# Mutational analysis of a minibinder against a SUKH-3 domain containing protein

The target is a SUKH-3 domain containing protein with the sequence: MTASSASYDRSSATRFPGPVDSALRTAGWEPGRWDIKQAEYWADALRDHTTPAGHRHTVFPAAVEAWAEFGGLTLSAPGPGRQTAPTAVRVDPLTGLHLARTFADLGRALSTQLSPLGAGTDGASHLAIDLEGRVYLVDHTGDWYLGSGLDEALTLLLTGLQPARLTTG

The starting design is a 75-residue minibinder: MKKVDIDKLIEIIKIYGGKDPKKMREELYKYGEQMDKEELRELLERGEEKLSPELFKKAGIVVVMLKSAKEEKNQ

Modelled complex:
């Protein structure tokens, strides 16, 4: 009926759970969203930046894909969270511009490369994506694994699921 | 010096982008190494106008990576 046709047909492959899909659309996302020019701007900004210690960001296809589809969105949880209280997140690699060393160190520990992806709006946590599209969160309590791709990570964050703590030291 | 023909690159993307993405990437890198950052940005703009959404998605990532690589080399 009208409510079902307003979201999308459940008989097709569902990319996000209904509440997550609604939160994404409220923030401005829709299927097919692709702002490659904005992603190109972010790639330039990241490559032009050098931390005081001389560290530089890496840019790779998985990061560009994530930025082009979800970049610029501020995402708020649709509810109180299942296991933890969710925090609104912004997908914007410039939020991690000064963290090139942090991401280089973590990437080395994980035998991958990391690019910035975004941050919690409270400024306490930062999101990164690796060469294979895996998503991580870094905060003052540790390093956390959020999922094998941005879809899983966004679902975890927006539904308040507990992420896995990384044991890389 | 020599201006790379952006319309020719758009046609290369149309020919190979769906059926042989590796060949598309090889051709874009081959010609893109001769292009400056502004020409690569123009390729993105022209690609958005002339390519299907799916082809633009694939080619756009390659173009962004080409441009990023040039900035790395210039530093």
């Amino acid at each position: 009926m009208t409510a079902s046709s307003a979201s999308y047909d459940r008989s097709s492959a569902t990319r996000f759970p209904g509440p997550v899909d609604s939160a994404l659309r409220t923030a401005g996302w829709e299927p097919g969203r692709w702002d490659i020019k904005q992603a190109e701007y972010w790639a330039d900004a990241l490559r032009d930046h050098t931390t005081p210690a001389g560290h530089r960001h890496t840019v790779f296809p998985a990061a560009v894909e994530a930025w082009a589809e979800f970049g610029g969105l501020t995402l708020s949880a649709p509810g109180p969270g299942r296991q933890t209280a969710p925090t609104a997140v912004r997908v914007d690699p410039l939020t991690g511009l000064h963290l090139a060393r942090t991401f280089a160190d973590l990437g080395r520990a994980l035998s991958t490369q990391l690019s910035p992806l975004g941050a919690g709006t409270d400024g306490a946590s930062h999101l990164a994506i690796d060469l294979e599209g895996r998503v991580y969160l870094v905060d003052h309590t540790g390093d956390w694994y959020l999922g094998s791709g941005l879809d899983e990570a966004l679902t975890l964050l927006l539904t308040g699921l507990q992420p896995a703590r990384l044991t890389t030291g | 010096m020599k201006k790379v023909d952006i319309d020719k690159l758009i046609e290369i993307i149309k020919i190979y982008g769906g059926k042989d993405p590796k060949k598309m990437r090889e051709e874009l890198y081959k010609y893109g190494e001769q292009m400056d950052k502004e020409e690569l940005r123009e390729l993105l703009e022209r690609g958005e106008e002339k390519l299907s959404p799916e082809l633009f998605k694939k080619a756009g990532i390659v173009v962004v990576m080409l441009k990023s690589a040039k900035e790395e080399k210039n530093q």

The site on the target comprises helical residues I36, K37, E40, A43, D44, R47, P61, V64 and E65, and loop residues W34, V59 and F60. The starting binder meets this mixed hydrophobic and charged surface with its third and fourth helices.

All structures and effects on binding described here are computed predictions, not laboratory measurements. Each design is made from, and compared with, the baseline, meaning the best design so far.

## 1. K57W

Binder K57, on helix 4, lies against target W34. In simulations of the complex, the K57W design is predicted to bind less favorably than the baseline and is set aside. The tryptophan still touches target W34 and also reaches R10, so the contacts alone do not explain the decline.

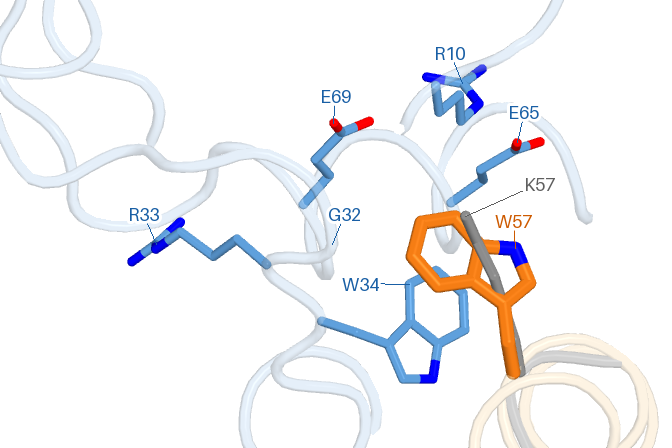
K57W near target R10, W34 and E65, with the old side chain in gray, the new one in orange and target residues in blue. Throughout, dashed lines are the polar contacts of just the one model drawn; the text counts only contacts that most of the models share.

## 2. I61Y

Binder I61, on helix 4, packs against target W34, P61 and E65. Given I61Y, the design is expected to fall far short of the baseline in binding. No reliable pose emerges, possibly because tyrosine is too large for the space that isoleucine fills.

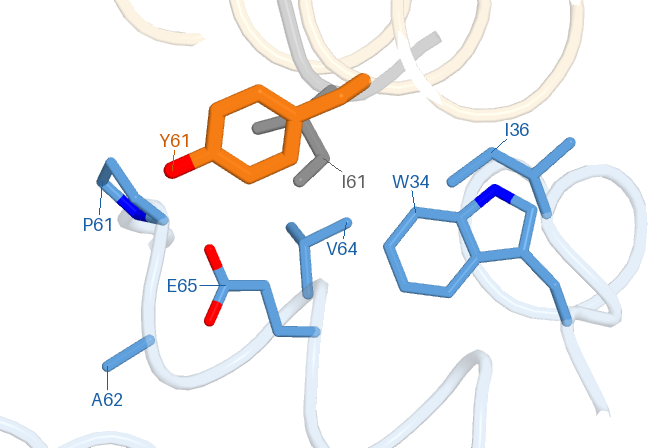
I61Y among target W34, P61, V64 and E65.

## 3. G60F

The mutation G60F adds an aromatic ring to helix 4, where the binder's glycine only grazes target I36. The predicted hold on the target is far looser. The binder cannot be placed with confidence, which suggests that the helix runs too close to the target to admit a ring.

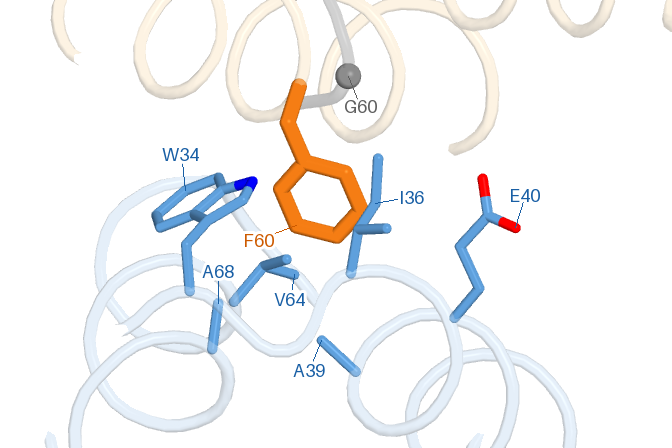
G60F with target W34, I36, E40 and V64.

## 4. S68I

Binder S68, on helix 4, makes marginal contact with target R47 and V59, and is changed to isoleucine. The computed outcome for binding is an improvement, and S68I enters the baseline. The isoleucine rests on target V59, probably extending the hydrophobic interface in a way that a small, polar serine cannot. Elsewhere, binder R41 gains packing against target E40, and binder E71 is no longer near the like charge of target D48.

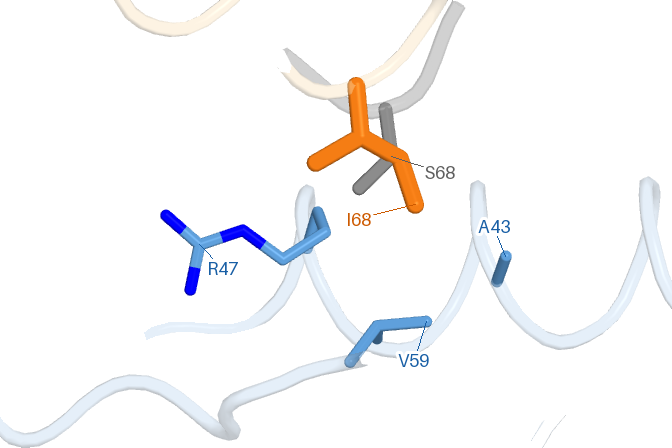
S68I beside target A43, R47 and V59.

## 5. E72K

Binder E72, on helix 4, lies against target R47 and forms a salt bridge with it. The E72K design is predicted to bind less favorably than the baseline. The lysine sits near target R47 and R56, so repulsion likely replaces attraction. Binder R41 also loses its packing on target E40 and its salt bridge to D44.

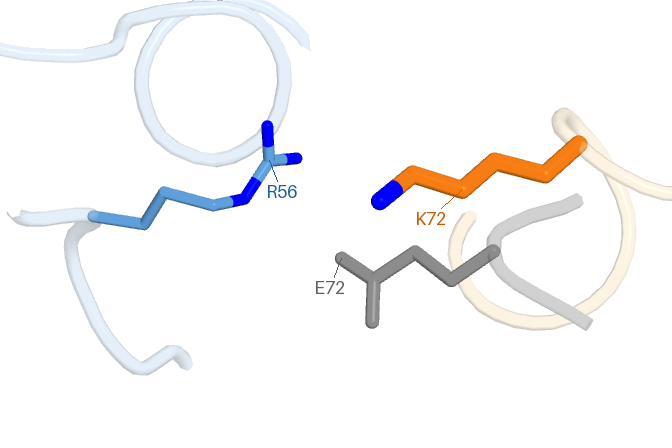
E72K near target R56, with the old binder laid onto the new pose.

## 6. V64D

Binder V64, on helix 4, touches I36, E40 and V64 of the target. With V64D, predicted binding falls far below that of the baseline. There is no dependable pose to inspect, but burying a carboxylate beside hydrophobic residues and the acidic target E40 would plausibly be costly.

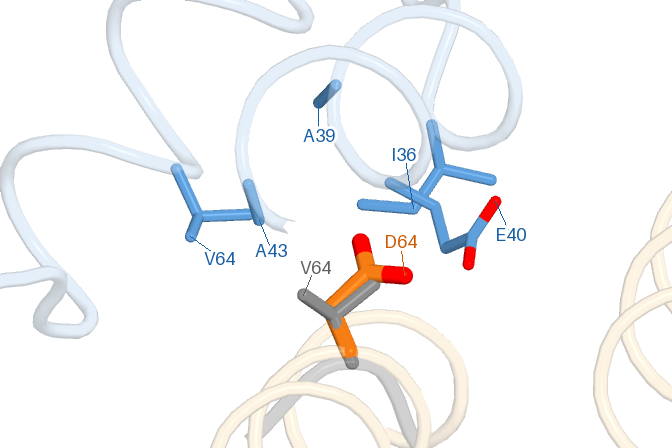
V64D among target I36, E40 and V64, with the variant laid onto the earlier design's pose.

## 7. K57V

The mutation K57V shortens the binder side chain that lies against target W34. The modelled hold is much looser. Valine retains that contact, while binder I68 loses its packing on target V59. Lysine's long, flexible, charged side chain may suit this position better than either valine or tryptophan.

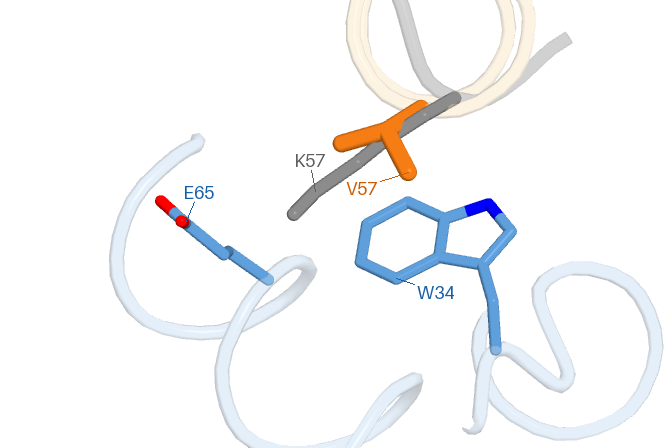
K57V beside target W34 and E65.

## 8. K57W

Binder K57, still against target W34, is changed to tryptophan, now in a baseline carrying S68I. The predicted result is a large decline in binding. This time no trustworthy pose is found. The direction agrees with design 1, suggesting that an aromatic neighbor on the target does not necessarily call for an aromatic partner.

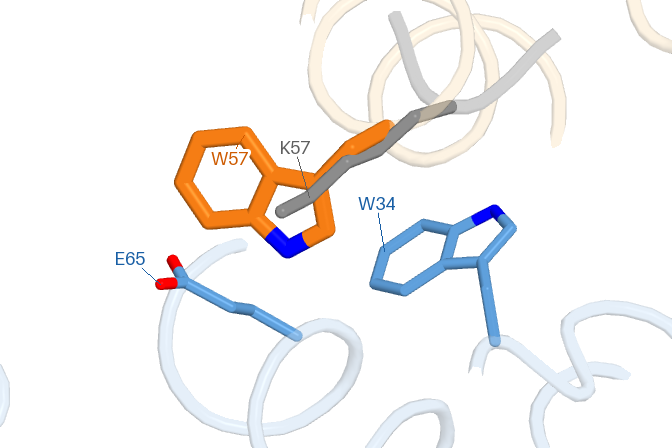
K57W beside target W34 and E65.

## 9. G60S

The mutation G60S adds a small polar side chain where the binder's glycine scarcely reaches target I36. In simulations, this design is predicted to bind far more favorably than the baseline and replaces it. Serine forms a hydrogen bond to target W34 and packs against I36, apparently fitting where phenylalanine does not. The gain comes although binder R41 loses its contacts with target E40 and D44, including both salt bridges.

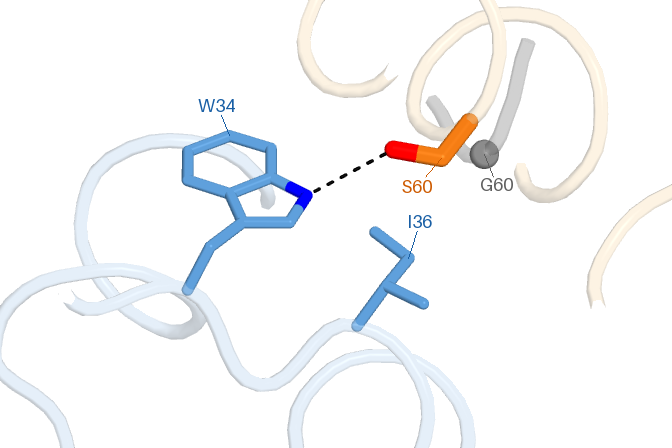
G60S next to target W34 and I36.

## 10. V64M

Binder V64 still contacts target I36, E40 and V64. Given V64M, the design is expected to roughly equal the baseline in binding, and valine stays. Methionine touches the same residues. Taken with V64D, this suggests that nonpolar character matters more here than exact shape.

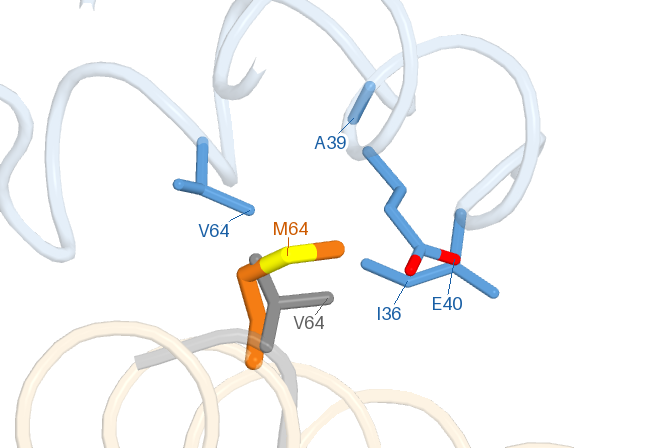
V64M among target I36, A39, E40 and V64.

## 11. E27L

The mutation E27L alters a residue on binder helix 2 that has no persistent contact with the target. The predicted hold is about as tight as before, and the baseline stands. Leucine is likewise out of contact, which probably explains the neutral result. Elsewhere, binder I68 trades target R47 for A43, and binder K67 loses its salt bridge to target D44.

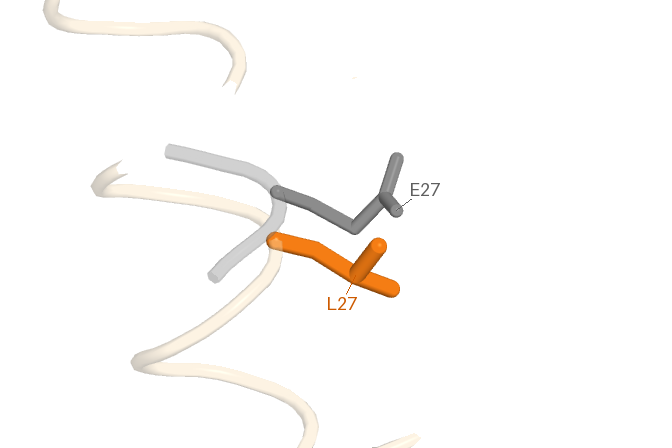
E27L, with no target residue close enough to draw.

## 12. F56I

Binder F56, on helix 4, rests on target W34 and I36 in the baseline and is changed to isoleucine. The computed outcome is a steep decline in binding. Isoleucine makes no lasting contact with the target, presumably because it lacks the reach and broad face of the ring.

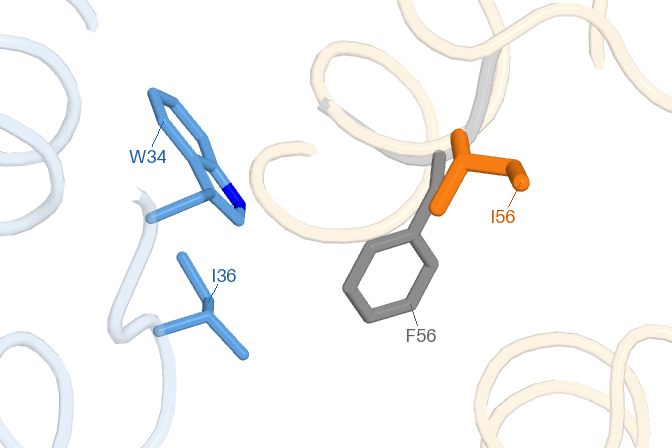
F56I with target W34 and I36.

## 13. M65W

Binder M65, on helix 4, covers target V59, F60 and P61. In the simulated complex, the M65W design is computed to bind far less favorably than the baseline. Tryptophan touches the same residues, and binder I68 gains target A43, so the contacts offer no clear explanation. The rigid indole may fit less well than flexible methionine.

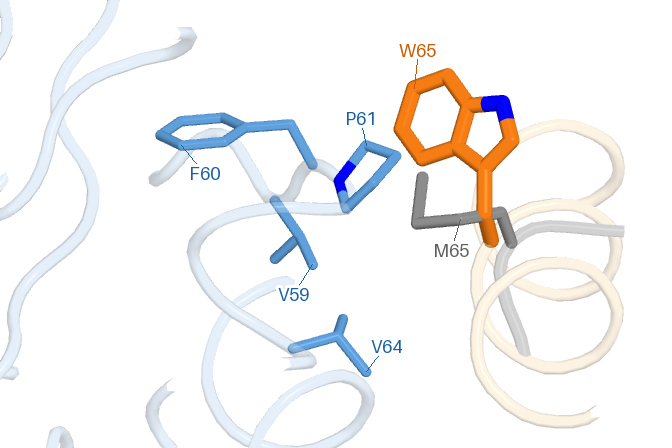
M65W against target V59, F60, P61 and V64.

## 14. K67M

Binder K67, on helix 4, lies along target E40 and forms salt bridges with E40 and D44. With K67M, the design is expected to bind about as well as the baseline, and lysine is retained. Methionine keeps the packing but forms neither bridge. New salt bridges, from binder K37 to target D44 and from binder R41 to target E40, may compensate, as may contact between binder I68 and target A43.

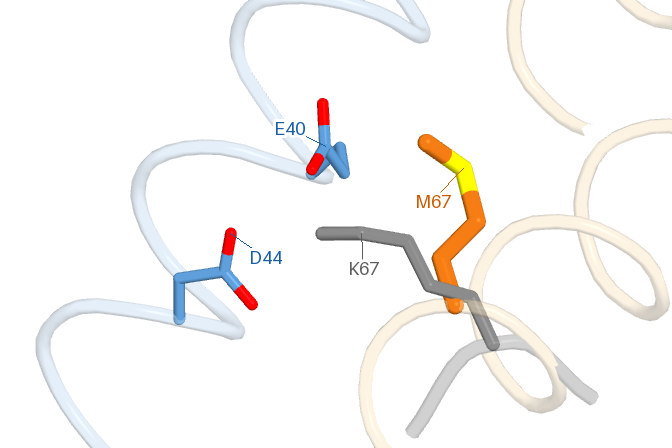
K67M beside target E40 and D44.

## 15. E33D

The mutation E33D shortens an acidic residue on binder helix 2 that does not steadily engage the target. The modelled hold is essentially unchanged, so the mutation is not kept. Aspartate also stays off the interface, the likely reason, although binder I68 gains contact with target A43.

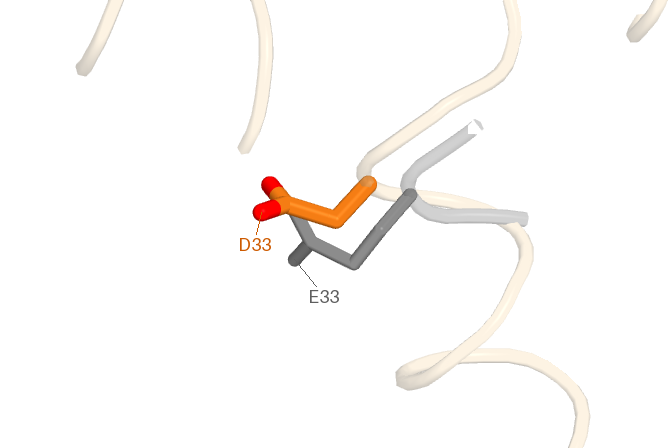
E33D, with no target residue near enough to show.

## 16. S60D

Binder S60, which hydrogen bonds to target W34 and touches I36, is changed to aspartate. The predicted outcome for binding is a decline. Aspartate keeps both interactions and adds packing on target W34, but binder F56 loses target W34 and I36, and binder K67 no longer packs against target E40. The larger, charged side chain seems to unsettle its neighbors.

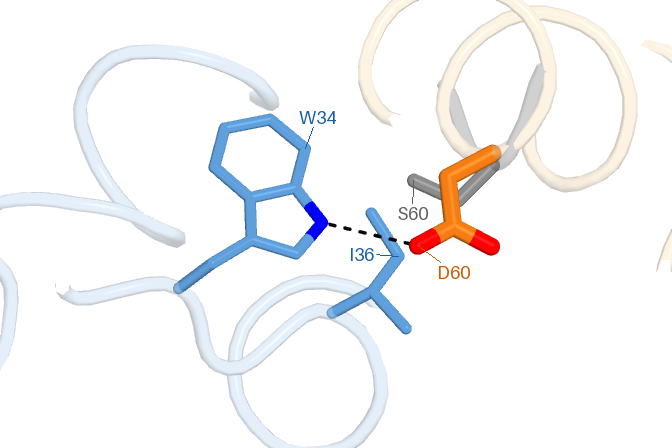
S60D next to target W34 and I36.

## The final design and what the target favors

The best design is design 9, which carries S68I and G60S. Its interface is modelled with confidence, and it is predicted to bind far better than the starting design.

Its sequence is: MKKVDIDKLIEIIKIYGGKDPKKMREELYKYGEQMDKEELRELLERGEEKLSPELFKKASIVVVMLKIAKEEKNQ

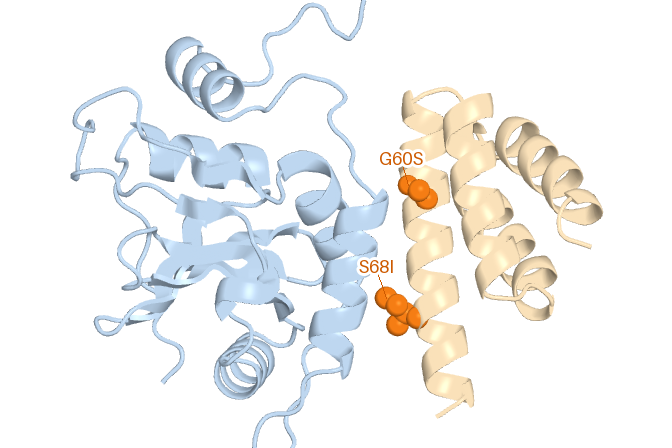
The whole final complex, with the target in pale blue, the binder in pale orange and the side chains changed by G60S and S68I as orange spheres.

The predictions favor an interface carried by binder helix 4. Around target W34 and I36, they favor an aromatic ring at binder position 56, lysine at 57, a small neutral hydrogen-bonding residue at 60 and a compact aliphatic one at 61. Further along the binder, position 64 accepts valine or methionine, methionine at 65 suits target V59, F60 and P61, and isoleucine at 68 adds packing on target V59. An acidic residue at binder position 72 complements target R47. The salt bridges of binder K67 appear replaceable, and the mutations tried on helix 2 make little difference.

On the binder, the predictions disfavor bulky aromatics at 60, 61 and 65, aspartate at 60 or 64, isoleucine at 56, valine or tryptophan at 57, and a positive charge at 72.